Designing a minibinder against a Lactobacillales helicase

The target is a helicase from Lactobacillales, possibly a single domain of it: MLNPAQFPAMSITTGGHTKDNLRQALDQAGIQCNAHADALFDDPRFTISPEPHAATVLFITVAELGLPKGANLPAIFAQAENSGLTLCPLELAVDLRLQWRDQGQSTNHDLHRHEAPQGAVTVASPVADPDPGQPKGYYLRNVGGQLWLRGYICDDEYIWQPADQFAFLSRK

The starting minibinder is: SREERRREYYRANMIYLIRLFERAVERGEPEKAERALAGIEALAEAAGEGSEAHEREARAFYEALRSLGEPINPFVEDPPLDLQ

Here is the predicted structure of the unmutated complex.
Amino acid sequence: MLNPAQFPAMSITTGGHTKDNLRQALDQAGIQCNAHADALFDDPRFTISPEPHAATVLFITVAELGLPKGANLPAIFAQAENSGLTLCPLELAVDLRLQWRDQGQSTNHDLHRHEAPQGAVTVASPVADPDPGQPKGYYLRNVGGQLWLRGYICDDEYIWQPADQFAFLSRK
Amino acid sequence: SREERRREYYRANMIYLIRLFERAVERGEPEKAERALAGIEALAEAAGEGSEAHEREARAFYEALRSLGEPINPFVEDPPLDLQ
């Protein structure tokens, strides 16, 4: 079991909104979305918790999970669950974006290195659709002062790098 | 808008295939370069507006990556700072 006190953490409030409320809040906050993020919002498997509640989010790299050479997404999620973490609902990723205004800015992103952009955090959410062409969840960036809520796709052939950072829930 | 976001997705995927083509040429891999070029052409032929065209474009991109033996990179669409 990982010791949650050893990792950066953020307490957030999640639940009690509608998808329309969340979209309006994103727009009002000036947060940008990509096409995959829109698709996740429109997916009926994106559900809303009826009551607001607190959650503790932990920020952990692939290496810190115990995967020093990297791993594919299913292995990362399995390792996290075996380590006493839980996955973040899609709703929680949106609430995290809204409540995390001071995320550090990113610099350049080199696609040839096959690694997450500097400062990006991938929010580990249960995969609703195993089709590799369908979005798996959100990742969060601050690009030159512009906050992003971005959806992503990947397949099981993609190896996430040891320094790539994920967000998980701490078990109560 | 949603259509503007779909056009950004198409453009990002096209740029990525072009970079794969350039890398194959640089490394002296002519069969891979030919597959990358075929993928670029297929994506260009799929181009259009609206959600049906977007689905064709996404499928064309996915098939191009499979032809090249490339995994789906989750950050392909993520633009460099100098494109914003």

All structures and binding effects described here are computed, and none has been measured.

The first design makes the edit F75D, which is predicted to destabilize the complex greatly. In the starting binder's C-terminal loop, Phe75 lies against the target's His109, Glu115, Ala116, Pro117, Tyr139 and Trp160. With aspartate, no reliable binding mode emerges, probably because a small charged group cannot replace a ring on this largely nonpolar patch. The start remains the running best.

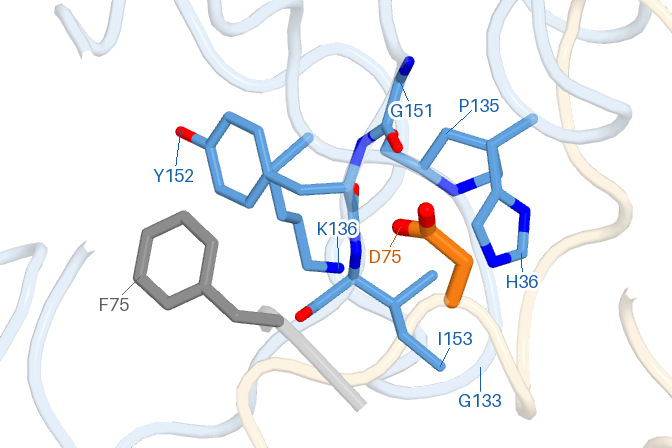
F75D laid onto the earlier pose, with the old side chain gray, the new one orange, and target residues including His36, Pro135 and Tyr152 blue. The close-ups each come from a single predicted structure, whose polar contacts are dashed; the text counts only contacts that most of the models share.

Next door, P74W is computed to be highly unfavorable. The binder's Pro74 nestles among target Tyr152, Cys154, Tyr158 and Trp160, whereas the variant cannot be placed with confidence. Tryptophan may be too bulky for the site, and it gives up proline's restraint on the backbone.

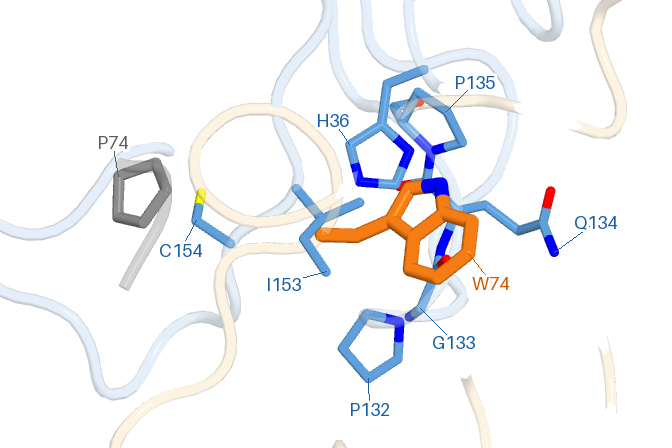
P74W laid onto the earlier pose, near target Pro132, Ile153 and Cys154.

Together, the loop edits P74M, D78Q and Q84V are predicted to weaken binding sharply. Besides the proline, the binder loses Asp78, which hydrogen-bonds to target Tyr139 and forms salt bridges with Arg141 and Arg150. Binder Gln84 has no lasting contact. Neutral glutamine cannot keep those bridges, but the new pose is uncertain and the blame cannot be divided.

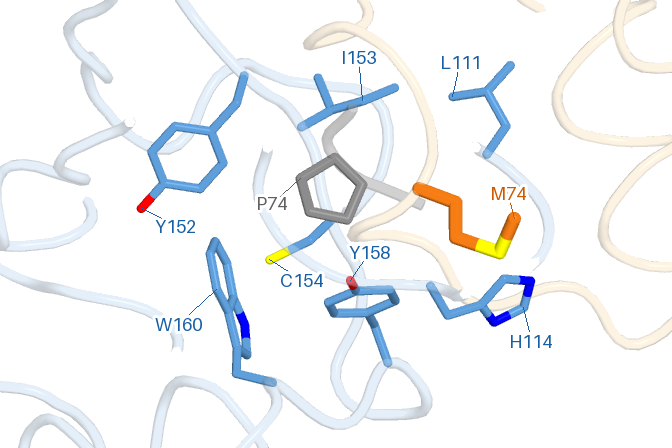
P74M laid onto the earlier pose, near target Tyr152, Tyr158 and Trp160.

P71Y is predicted to diminish binding severely. In the same loop, Pro71 rests on target Glu157 and Tyr158, and with tyrosine the binder finds no convincing position. The compact proline may help shape the loop in a way that a large aromatic residue cannot.

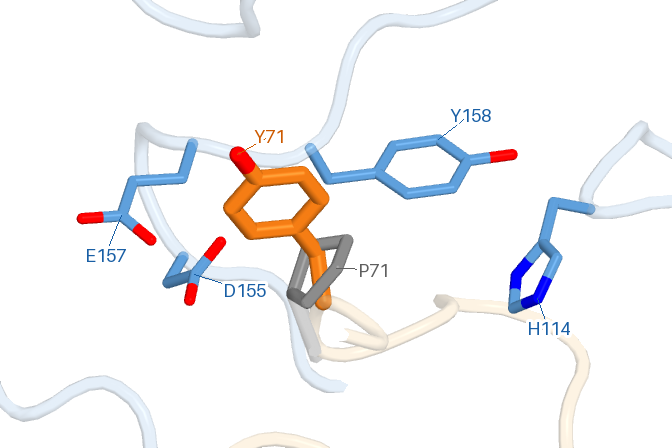
P71Y beside target Asp155, Glu157 and Tyr158.

The loop edit E77L is computed to be strongly unfavorable. Glu77 hydrogen-bonds to target Asn34 and holds target Arg150 through both a salt bridge and a backbone hydrogen bond. The leucine design has no dependable pose, plausibly because a hydrocarbon side chain offers these polar partners neither charge nor hydrogen bonds.

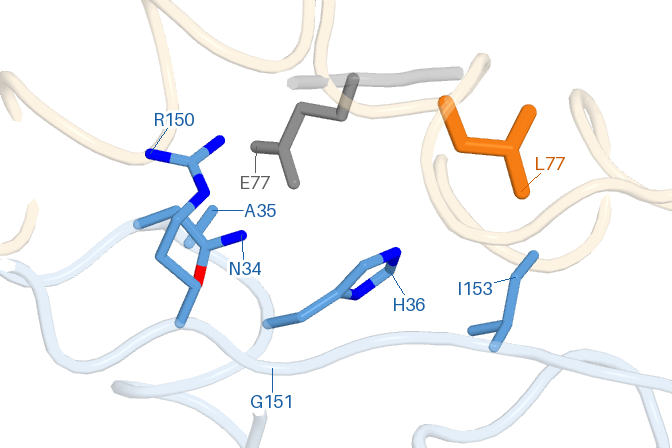
E77L with target Asn34, His36 and Arg150.

With I72P, binding is predicted to weaken greatly. The loop's Ile72 touches target Pro132, Ile153, Cys154 and Asp155, and makes a backbone hydrogen bond to the last. Proline lacks an amide hydrogen and restricts the backbone, so it may disrupt this pairing, though the modelled complex is too uncertain to tell.

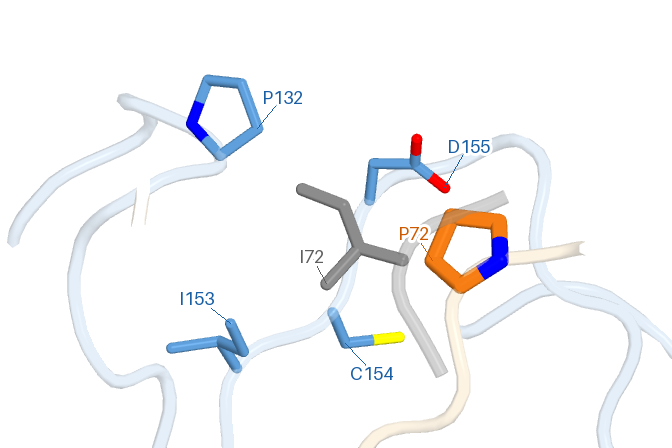
I72P among target Pro132, Ile153, Cys154 and Asp155.

E55R, in helix 3, is predicted to strengthen binding greatly. Glu55 has no stable partner, while arginine forms a salt bridge with target Asp129 and lies against Gln134, hydrogen-bonding to it. Matching this acidic site with a positive charge apparently outweighs some lost loop contacts, including binder Ile72's backbone hydrogen bond. This design becomes the running best.

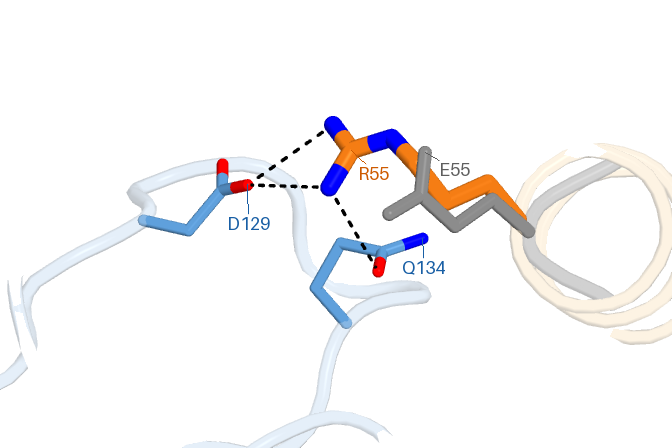
E55R with target Asp129 and Gln134, the old binder laid onto the new pose.

Adding P79L leaves predicted binding about the same. In the loop, Pro79 only grazes target His112, whereas leucine settles against target Leu111, and binder Ile72 regains its backbone hydrogen bond. Extra contacts evidently need not bring a net benefit, and the edit is not kept.

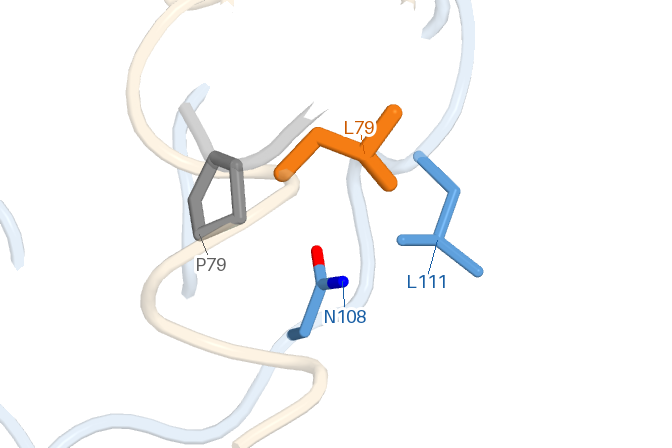
P79L near target Asn108 and Leu111.

Combining Y9L and R23E in helix 1 with P79L is computed to be roughly neutral. Binder Leu9 covers target Ala35 and His36 as tyrosine does. Binder Glu23 hydrogen-bonds to target His112, where arginine has no steady partner, and Leu79 now makes no lasting contact. The running best still carries only E55R.

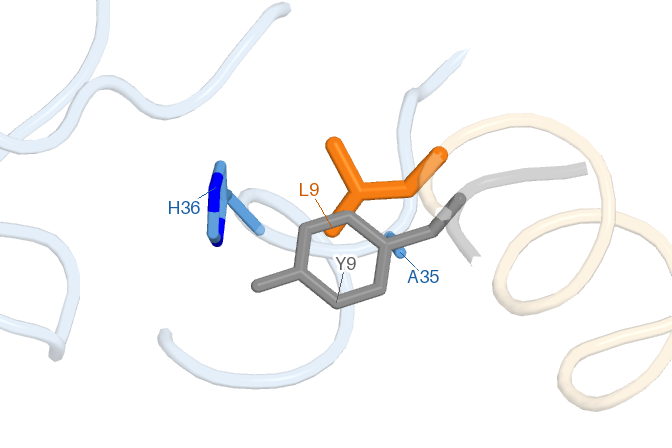
Y9L against target Ala35 and His36.

Y9L and R23E joined by S51P are predicted to boost binding. Leu9 again meets target Ala35 and His36, while binder position 23 and loop position 51 have no persistent contact before or after. Elsewhere, binder Arg19 reaches target His112 and binder Phe61 meets target Ile153, although Arg55 loses its hydrogen bond. Proline might act indirectly by stiffening its loop. All three edits enter the running best.

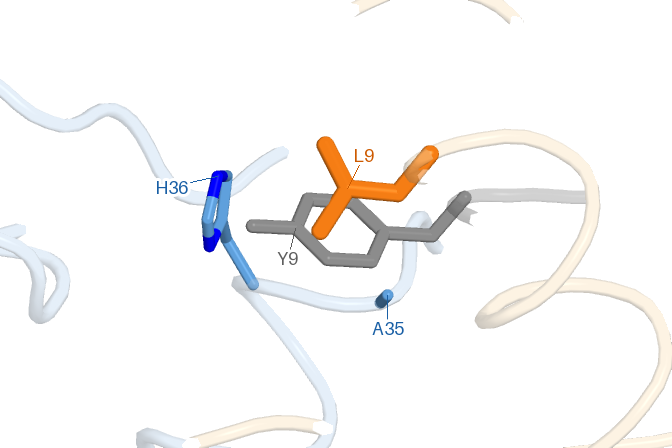
Y9L in this combination, with target Ala35 and His36.

A58I and R59K in helix 3, together with F75M, are predicted to destabilize the complex severely. Beforehand, binder Ala58 just brushes target Gly133 and Gln134, Arg59 pairs with target Asp131, and Phe75 fills its patch. Afterward, no trustworthy arrangement appears. Crowding at 58, an altered salt bridge and the missing ring could each contribute.

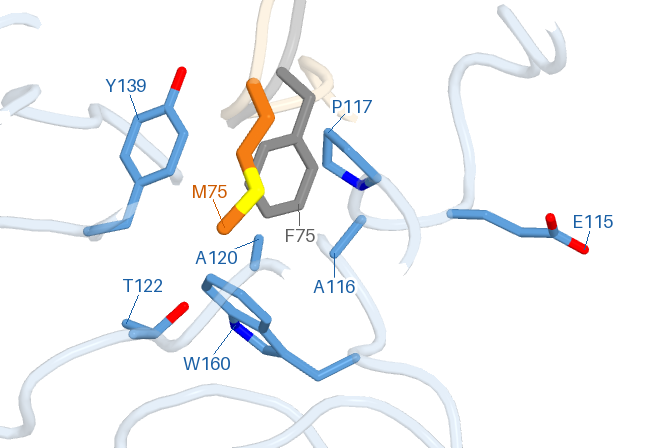
F75M with target Pro117, Tyr139 and Trp160.

On its own, F75L is computed to be unfavorable. Leucine keeps the loop's contacts with target Ala116, Pro117 and Tyr139 but no longer reaches Glu115 or Trp160, and binder Ile72 loses its backbone hydrogen bond. Hydrophobicity alone seems insufficient where phenylalanine's broad ring spans the patch.

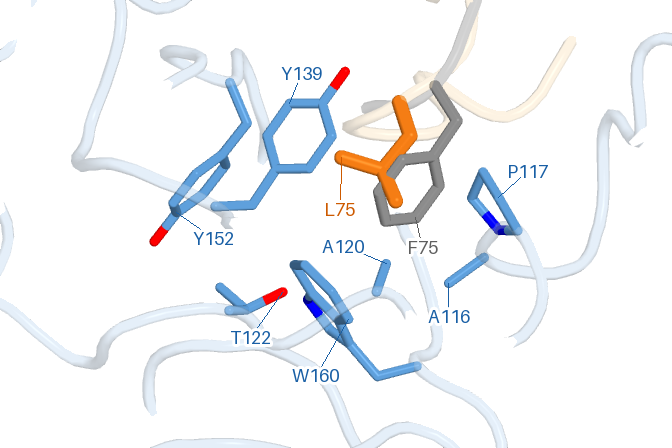
F75L with target Ala116, Pro117, Tyr139 and Trp160.

P79L, made on the current running best, is predicted to stabilize the complex. Here Pro79 sits against target Trp148 and Arg150, and leucine exchanges them for Leu111, a natural hydrophobic partner. Binder Tyr16 and Glu23 also engage target Arg113, while binder Arg19 releases His112. The edit is kept, and its earlier neutrality suggests that its value depends on the surrounding sequence. This design differs from the neutral Y9L, R23E and P79L combination only by S51P, which implies that Pro51 helps.

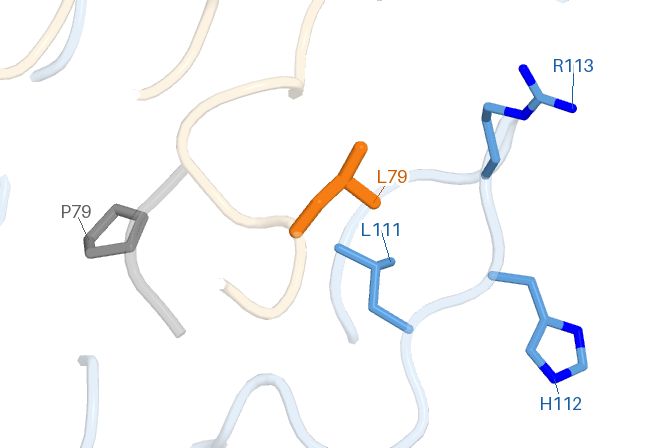
P79L with target Leu111, His112 and Arg113, the old binder laid onto the new pose.

In helix 1, Y16W is predicted to diminish binding greatly. Tyr16 leans on target Arg113, but tryptophan finds no consistent contact, and the salt bridge from binder Glu23 to Arg113 disappears too. The larger ring may unsettle how this helix meets the target's loop.

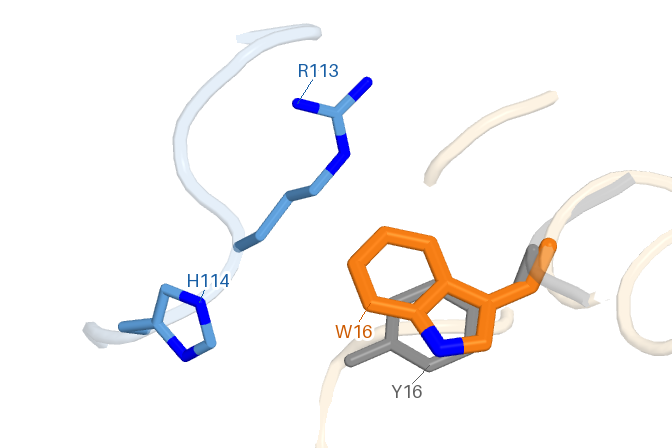
Y16W near target Arg113 and His114.

The design with R55N, F75Y and E77L is computed to be very unfavorable. Binder Arg55 by now bridges to both target Asp129 and Asp131, whereas asparagine merely skims Gln134. Tyr75 keeps most of phenylalanine's contacts but loses target Tyr139. Leu77 trades target Asn34 for His36 and a backbone hydrogen bond to Arg150. Lost charge pairing is a plausible contributor, but these effects cannot be separated.

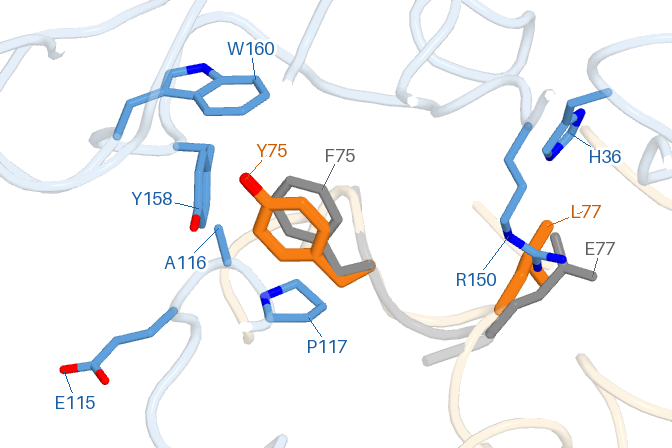
F75Y and E77L with target His36, Pro117, Arg150 and Trp160.

R55D is predicted to weaken binding. Aspartate on helix 3 gives up the salt bridges to target Asp129 and Asp131 and the contact with Gln134, and helix 1 lets go of target Arg113. Like the original glutamate, it finds no steady partner, consistent with a preference for a long, positive side chain here.

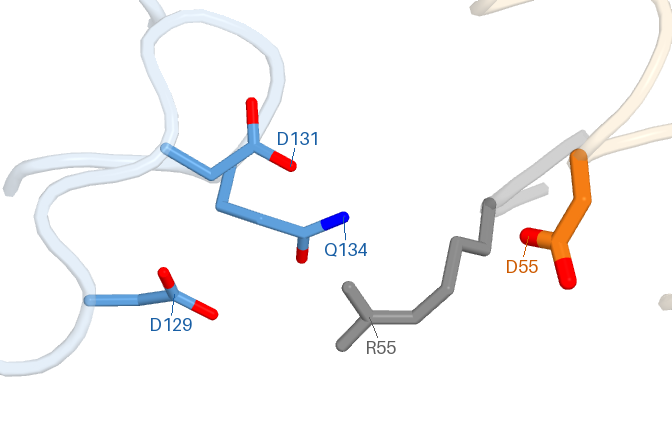
R55D with target Asp129, Asp131 and Gln134.

The best design overall carries Y9L, R23E, S51P, E55R and P79L. Its interface is confidently modelled, and it is predicted to bind far more strongly than the start: SREERRRELYRANMIYLIRLFEEAVERGEPEKAERALAGIEALAEAAGEGPEAHRREARAFYEALRSLGEPINPFVEDLPLDLQ

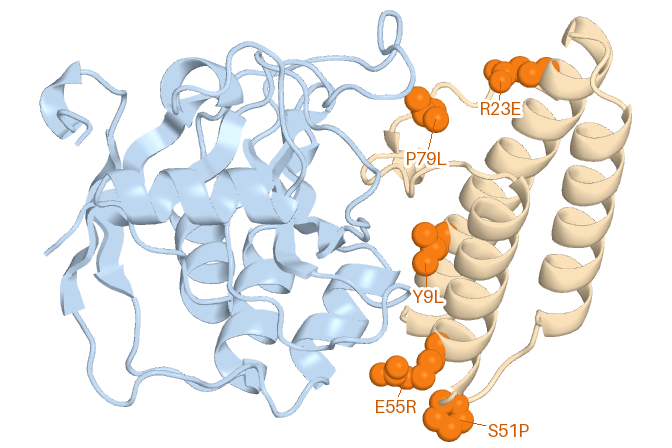
The whole final complex, with the target pale blue, the binder pale orange, and side chains that differ from the start as orange spheres.

Against this target, the predictions favor a binder whose C-terminal loop fits closely. Pro71, Ile72 and Pro74 supply nonpolar shapes for the target stretch from Tyr152 to Trp160, and Phe75 spans the patch around target Pro117, Tyr139 and Trp160. Acidic side chains follow, with Glu77 at target Asn34 and Asp78 at target Arg141 and Arg150, although Asp78 is never edited alone.

On helix 3, the predictions favor arginine at 55, facing target Asp129 and Asp131 with support from binder Arg59. On helix 1, Arg2 and Arg5 pair with target Asp42 and Asp38, while Tyr16 and Glu23 meet target Arg113. Leucine at 79 helps when Leu9, Glu23 and Pro51 are present. The changes to avoid are bulky aromatics at 71 or 74, proline at 72, aspartate or leucine at 75, leucine at 77, tryptophan at 16 and a negative charge at 55.